# A nanobody against a bacterial nucleotidyltransferase domain

A leucine stands at the very start of one of the target's helices, a greasy side chain between a polar serine and a charged aspartate. The target is a bacterial protein containing a polymerase beta nucleotidyltransferase domain, and the binder is a nanobody. All structures and outcomes here are computed, and no affinity has been measured.

Target sequence: MTPQHYPEDQLKADILSIAKKHFDLLTTKIFIFGSRATDKGDDRSDIDLGIESNPPISLDSLQKFKEELDNLNTLYTIDVVNFNQVSSEFNKVASQKKIYLN

Starting nanobody: EVQLQESGGGLVQAGGSLRLSCAASGRTSSINTIGWFRQAPGKEREFVAEINWIDGSTYYADSVKGRFTISRDNAKNTVYLQMNSLKPEDTAVYYCAADSVEKKSGFYWGQGTQVTVSS

This is the structural model for those sequences.
Amino acid sequence: MTPQHYPEDQLKADILSIAKKHFDLLTTKIFIFGSRATDKGDDRSDIDLGIESNPPISLDSLQKFKEELDNLNTLYTIDVVNFNQVSSEFNKVASQKKIYLN
Amino acid sequence: EVQLQESGGGLVQAGGSLRLSCAASGRTSSINTIGWFRQAPGKEREFVAEINWIDGSTYYADSVKGRFTISRDNAKNTVYLQMNSLKPEDTAVYYCAADSVEKKSGFYWGQGTQVTVSS
């Protein structure tokens, strides 16, 4: 089966469904940033996904989340960044617009 | 880029100890968290321990709590896994892994070091 253009609501729902398996969505925020968070309407671009959590997520949870995202039936590359454990230099760059999924 | 090189694996009797090293090189300032995973033959790779590169906080899998200690030598950009009270079920290839702001997908991984615990 050839992947179709993935409706935005379905993609968000599938990402959240996977995130729910690995994170507590009451304490963990998942968001889109980068080019898809700005004035972009094109569904063919790579997806930059960010994670913020208090308490911070572990490498174990992050690795499992990334693996499940790779299994989605989509042509997109989904890139995941853990925003909790980044340098102050990255935080300045990461002050970009965020579109929260939850 | 970040490069990770493991060392310190080997053969040890049950109840013994080993210390693994993971030397990080390259753009190590981009590392968020570094830690250890292991994979036994015929099993899925599993998390062992991690240390936050910035504040030094640690987290351990339940199966190794109280026996394993992760630490970092800031001057050498090296992370250590001290493994005490080793059991045959600790036998695995141990991999160092790093989460980095500059790597968009996945982790940086070392090549692995074998730990074999004989009964």

Residues are numbered sequentially along each chain, not by an antibody scheme. Every mutation is in the binder, and each variant is compared with its parent, the best design up to that point. The first parent is the starting nanobody, which has no reliable modelled position on the target.

## Asn32 to Arg

If Asn32 in CDR1 becomes Arg, the parent is predicted to remain the better binder. A compact amide gives way to a long, positively charged side chain. Neither design docks convincingly, so no contact can explain the decline.

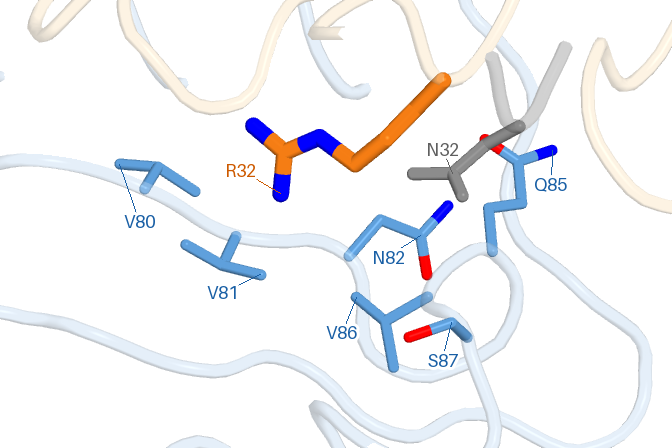
Asn32 to Arg near target Val81, Asn82 and Gln85, with the old side chain gray, the new one orange and target residues blue. Throughout, dashed lines are the polar contacts of just the one model drawn; the text goes by what most predictions agree on, which may be fewer bonds.

## Asn32 to Val

When Val is introduced at position 32, predicted binding declines. Valine is branched and nonpolar, and its side chain cannot form the hydrogen bonds open to asparagine. Whether that matters is unclear while the placement remains uncertain.

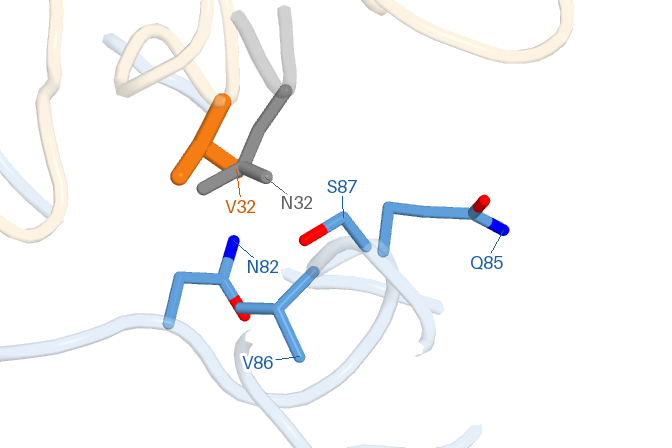
Asn32 to Val, with target Asn82, Gln85, Val86 and Ser87.

## Thr33 to Leu and Glu50 to Ser

Swap in Leu for Thr33 in CDR1 and Ser for Glu50 in CDR2, and the nanobody is expected to be a weaker binder. One mutation adds hydrophobic bulk and the other removes a negative charge. No dependable complex emerges, and their effects cannot be separated.

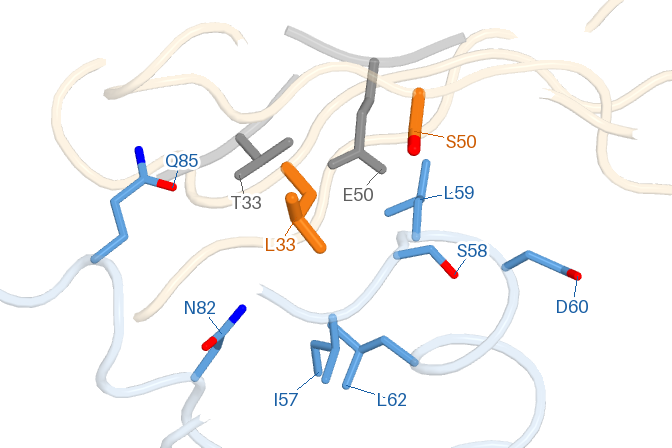
Thr33 to Leu and Glu50 to Ser, with target Ser58, Leu59, Asp60 and Leu62.

## Ser29 to Ala and Asn32 to Arg

The variant pairing Ser29 to Ala with Asn32 to Arg, both in CDR1, has lower predicted affinity than the parent. Removing the serine hydroxyl does not rescue the arginine, and the binder still has no settled position.

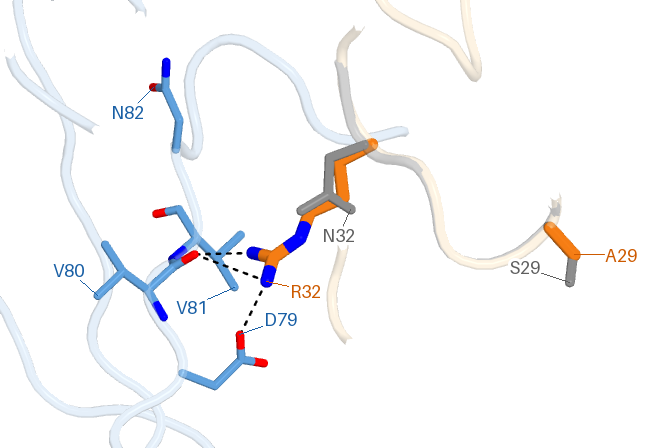
Ser29 to Ala and Asn32 to Arg, with the parent laid onto the variant's pose beside target Asp79, Val80, Val81 and Asn82.

## Ser29 to Pro, Gly35 to Arg and Ala97 to Gly

The binder with Ser29 to Pro and Gly35 to Arg in CDR1, plus Ala97 to Gly in CDR3, is predicted to bind less avidly than the parent. Proline restricts a backbone, glycine loosens it, and arginine needs far more room than glycine. Any of these could disturb the loops, but the docking is too uncertain to tell. The starting nanobody remains the parent.

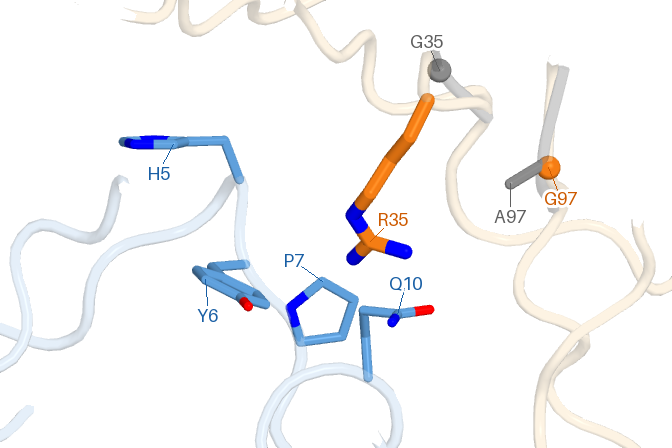
Gly35 to Arg and Ala97 to Gly, with the parent laid onto the variant's pose beside target His5, Tyr6, Pro7 and Gln10.

## Asn52 to Asp and Tyr59 to Gln

If Asn52 becomes Asp and Tyr59 becomes Gln, both in CDR2, the parent is outperformed in predicted binding. A credible complex now appears, in which Asp52 grazes target Gln85 and the binder's Gln59 brushes target Ser58. Both target residues are polar and lie in loops, where a flexible amide may fit more easily than an aromatic ring. Such light contacts hardly explain the gain, and neither mutation can take sole credit. Both are carried forward.

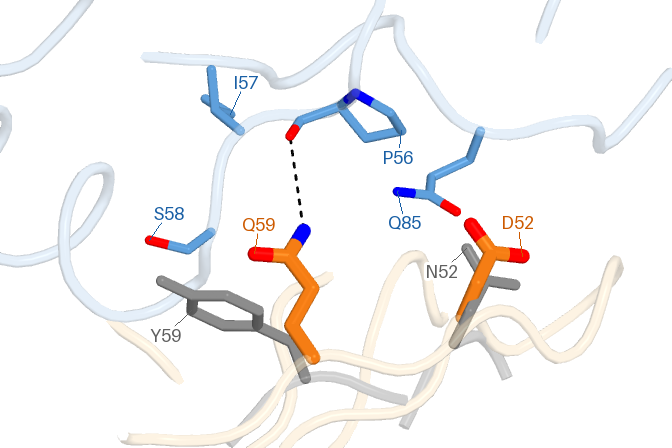
Asn52 to Asp and Tyr59 to Gln, with target Pro56, Ile57, Ser58 and Gln85.

## Asn32 to Tyr

When Tyr replaces Asn32 in this new parent, predicted binding declines sharply. The asparagine hydrogen-bonds to the backbone of target Asn82 and rests against Gln85, whereas the tyrosine variant has no reliable placement. Since Arg and Val also fare worse, the position appears to prefer a small polar side chain.

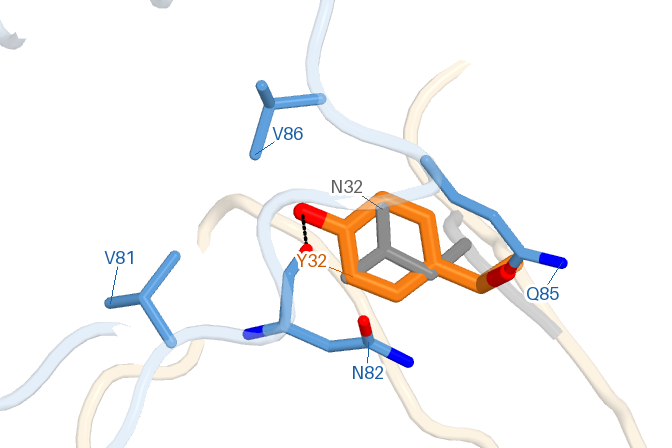
Asn32 to Tyr, with target Val81, Asn82, Gln85 and Val86.

## Ser105 to Tyr

Swap in Tyr for Ser105 in CDR3, and the nanobody ends up a much weaker binder in the model. The serine makes no lasting contact with the target, yet the complex becomes uncertain once it is replaced. Lost contacts cannot explain this, though the ring may be hard to accommodate in this parent's loop.

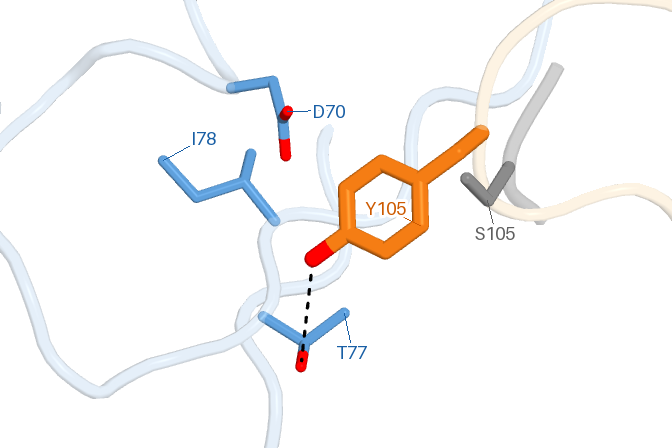
Ser105 to Tyr, with target Asp70, Thr77 and Ile78.

## Ile54 to Ser, Glu102 to Asp and Phe107 to Leu

The variant with Ile54 to Ser in CDR2, and Glu102 to Asp and Phe107 to Leu in CDR3, roughly matches the parent in predicted affinity. Positions 54 and 102 have no steady hold on the target before or after. Phe107 lies against target Leu59, Leu62 and Gln63 on the helix, and leucine keeps this packing except at Leu62. The binder's Phe37 shifts from target Gln63 to Asp60. A smaller hydrophobic residue thus seems tolerable at 107, but the parent is retained.

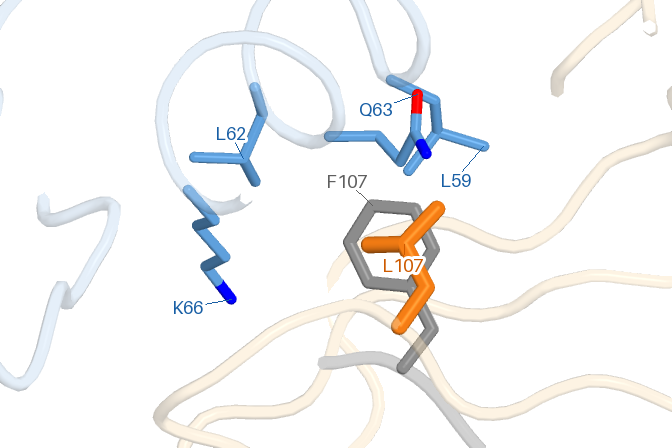
Phe107 to Leu, with target Leu59, Leu62, Gln63 and Lys66.

## Lys104 to His and Ser105 to Tyr

The binder with Lys104 to His and Ser105 to Tyr in CDR3 is expected to bind far less avidly than the parent. Lys104 forms a salt bridge with target Asp48 and lies against Asp79, and the variant has no dependable pose. Histidine, shorter and mostly neutral, is a poor substitute beside acidic groups. However, Tyr105 alone causes a large decline, so the cost of the histidine is unknown.

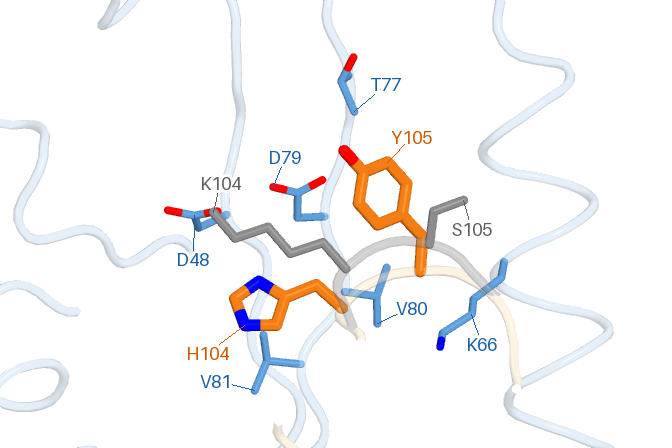
Lys104 to His and Ser105 to Tyr, with target Asp48, Lys66, Thr77 and Asp79.

## Asp52 to Gly, Val101 to Leu and Ser105 to Tyr

If Asp52 becomes Gly in CDR2, while Val101 becomes Leu and Ser105 becomes Tyr in CDR3, the variant is predicted to outperform the parent. Tyr105 now packs against target Asp70 and Thr77 and hydrogen-bonds to the backbone of Ile78, spanning helix and strand. Leu101 meets target Val81, where the valine met Phe90.

Gly52 still only grazes target Gln85, but the backbones of binder Trp53 and Ile54 gain hydrogen bonds to that residue. Binder Phe37 moves from target Gln63 to Asp60, and Lys104 loses its salt bridge to target Asp48. The tyrosine that is costly alone is accepted here, which suggests that one or both companion mutations let the loops settle differently. All three are carried forward.

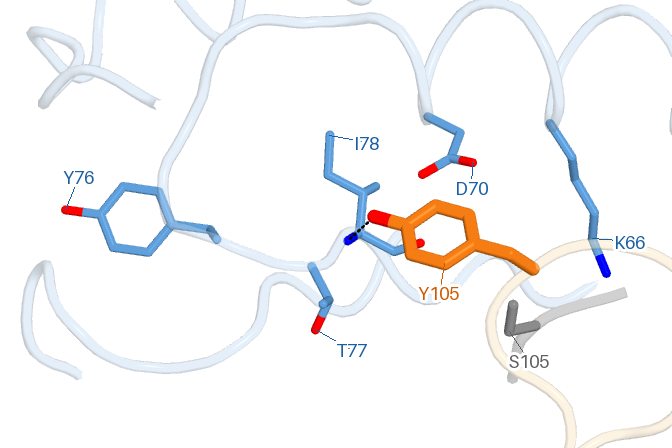
Ser105 to Tyr, with target Lys66, Asp70, Thr77 and Ile78.

## Tyr105 to Phe

When Phe replaces Tyr105, predicted binding holds about steady. The ring still lies against target Asp70 and Thr77, the hydrogen bond to Ile78 disappears, and binder Leu101 picks up target Phe90. The hydroxyl therefore seems dispensable, or its loss is offset. The parent keeps its tyrosine.

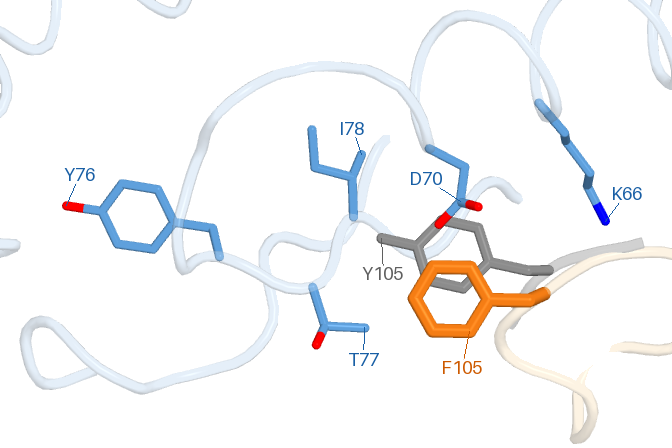
Tyr105 to Phe, with target Asp70, Thr77 and Ile78.

## Ile34 to Lys and Tyr105 to Trp

Swap in Lys for Ile34 in CDR1 and Trp for Tyr105, and the result is a far weaker predicted binder. In the parent, Ile34 just reaches target Leu59 and Tyr105 lies between helix and strand, but the variant cannot be placed with confidence. A charge near a leucine could be responsible, as could an oversized ring at 105.

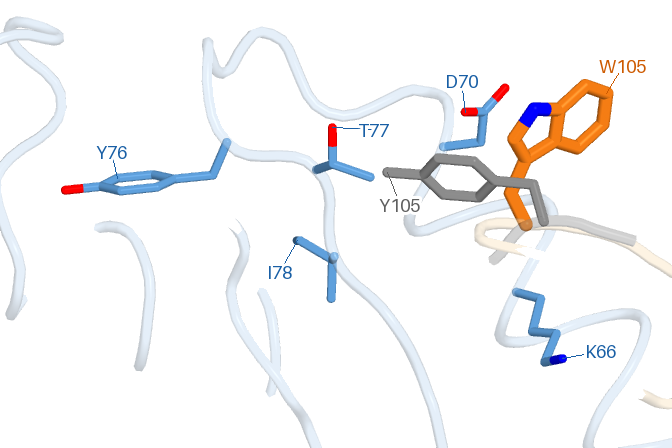
Tyr105 to Trp, with target Lys66, Asp70, Thr77 and Ile78.

## Tyr105 to Leu

The Tyr105 to Leu variant has higher predicted affinity than the parent. Leucine gives up the contact with target Thr77 and the hydrogen bond to Ile78, and instead nestles among Lys66, Leu69, Asp70 and Ile78. Its branched side chain appears to suit this partly hydrophobic recess better than a flat ring.

The backbones of binder Lys103 and Lys104 also gain hydrogen bonds to target Lys66, and Leu101 reaches target Phe90. These gains seem to outweigh the loss of several CDR2 contacts with target Gln85. Leu105 is carried forward.

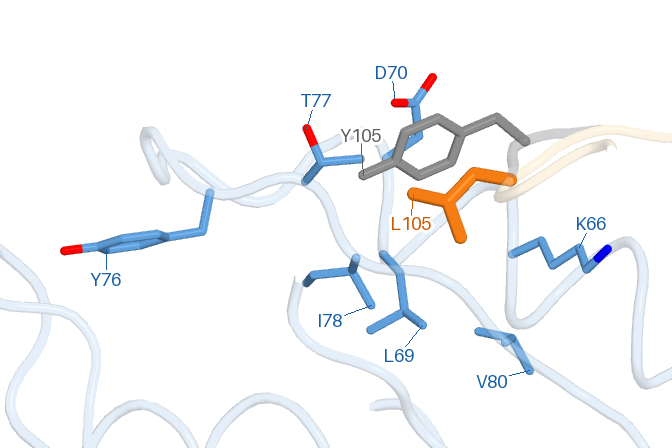
Tyr105 to Leu, with target Lys66, Leu69, Asp70 and Ile78.

## Ala97 to Trp and Lys103 to Glu

The binder with Ala97 to Trp and Lys103 to Glu in CDR3 should, by prediction, bind much less avidly than the parent. Ala97 lightly touches target Leu59, the backbone of Lys103 hydrogen-bonds to target Lys66, and the variant has no trustworthy pose. Glutamate could make the same backbone bond, so crowding by tryptophan is a plausible cause, although the charge reversal may also matter.

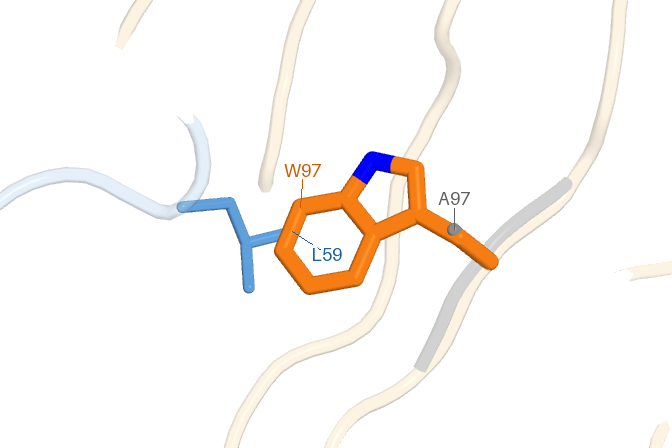
Ala97 to Trp, with the variant laid onto the parent's pose beside target Leu59.

## Asp55 to Ser

If Asp55 in CDR2 becomes Ser, the parent is surpassed in predicted binding. Both residues hydrogen-bond to target Gln85, whose neutral amide needs no charged partner. Meanwhile, binder Asn32 lets go of target Asn82 and Gln85, and Ile54 leaves target Val86. The contacts do not account for the gain, though a hydroxyl may be cheaper to withdraw from water than a carboxylate. Ser55 is carried forward.

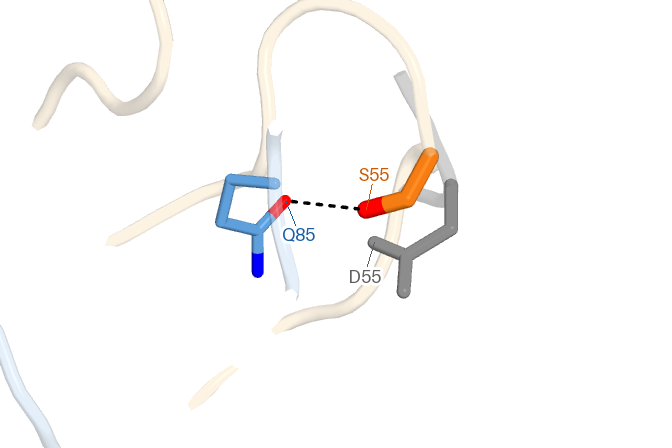
Asp55 to Ser, with target Gln85.

## Leu105 to Tyr

When Tyr returns in place of Leu105, predicted binding declines. The ring regains target Thr77 and the hydrogen bond to Ile78, but no longer packs against Lys66 or Leu69, and the backbone of binder Lys103 releases Lys66. Binder Asn32 recovers its contacts and Lys104 forms a salt bridge with target Asp79, yet these do not compensate. Leucine is again favored, suggesting that fit against the helix matters more than the added polar bonds.

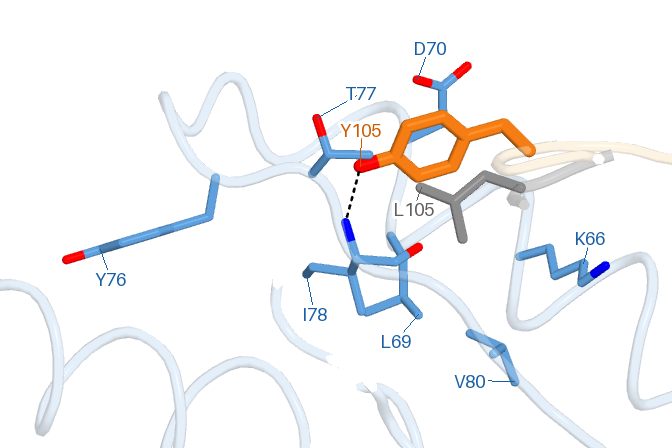
Leu105 to Tyr, with target Lys66, Leu69, Asp70, Thr77 and Ile78.

## Asp99 to Tyr

Swap in Tyr for Asp99 in CDR3, and the nanobody is modelled as a far weaker binder. The aspartate sits against target Leu62 and forms a salt bridge with Lys66. Tyrosine removes the charge and adds bulk, and either change could explain why the complex is no longer well defined.

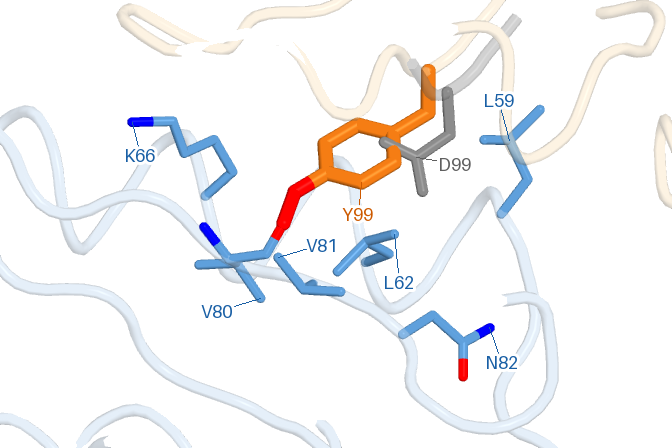
Asp99 to Tyr, with target Leu59, Leu62 and Lys66.

## Gln59 to Val

The variant with Gln59 to Val in CDR2 has much lower predicted affinity than the parent. The glutamine hydrogen-bonds to the backbone of target Ile57 and lies against Ser58, while valine makes no persistent contact. With tyrosine also belonging to a poorer design, the position seems to call for a slender side chain with a polar tip.

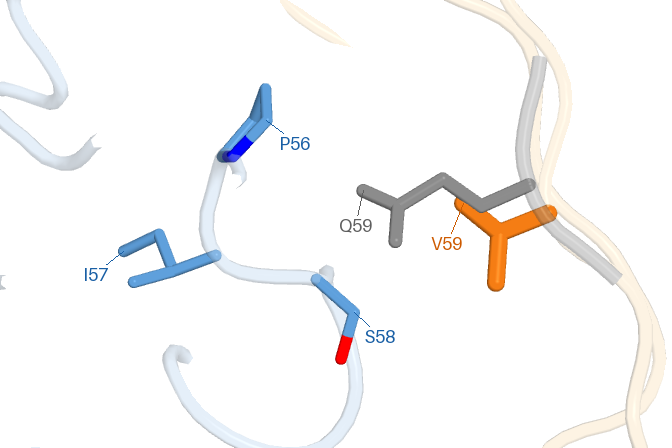
Gln59 to Val, with target Pro56, Ile57 and Ser58.

## What the target asks of a binder

The best design is the variant that introduces Ser55. It carries Asn52 to Gly, Asp55 to Ser, Tyr59 to Gln, Val101 to Leu and Ser105 to Leu. Its modelled interface is confident, and it is predicted to bind far better than the starting nanobody.

Final nanobody: EVQLQESGGGLVQAGGSLRLSCAASGRTSSINTIGWFRQAPGKEREFVAEIGWISGSTQYADSVKGRFTISRDNAKNTVYLQMNSLKPEDTAVYYCAADSLEKKLGFYWGQGTQVTVSS

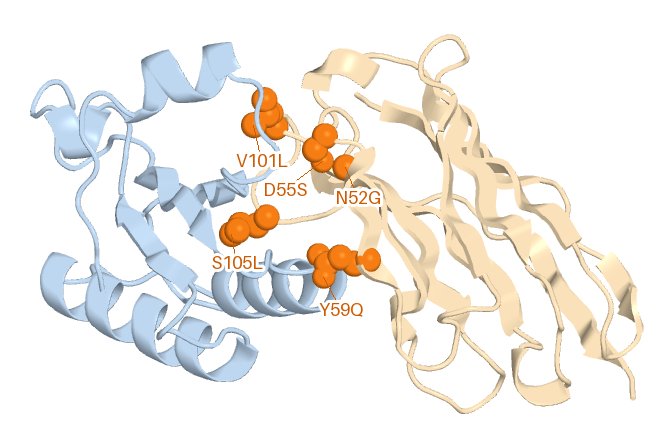
The final complex, with the target pale blue, the binder pale orange and the side chains that differ from the start as orange spheres.

The predictions favor a binder that covers the target's helix with nonpolar surface. Target Leu59, the leucine at its start, is surrounded by binder Thr33, Phe37, Phe47, Glu50 and Phe107, with Glu50 also hydrogen-bonding to its backbone. Farther along, target Lys66 takes a salt bridge from Asp99 and backbone hydrogen bonds from Lys103 and Gly106. The models favor a small acid at 99, a hydrophobic residue at 107, and leucine over tyrosine at 105, between target Leu69 and Ile78.

Toward the strand, Leu101 covers target Val81 and Phe90, while Lys104 pairs with target Asp46 and lies beside Asp79, a setting that suits a positive charge. At the target's loops, neutral hydrogen-bonding groups are preferred: Gln59 for the backbone of target Ile57, and Ser55, alongside the binder's Ser57, for target Gln85.

The predictions argue against Tyr at 99, Val at 59, and Arg, Val or Tyr at 32. Trp at 97 or 105, Lys at 34 and Glu at 103 are suspect, though each appears only alongside another mutation. An aromatic ring at 105 depends on its context, and even where it is tolerated, the computed interface favors a well-fitted leucine.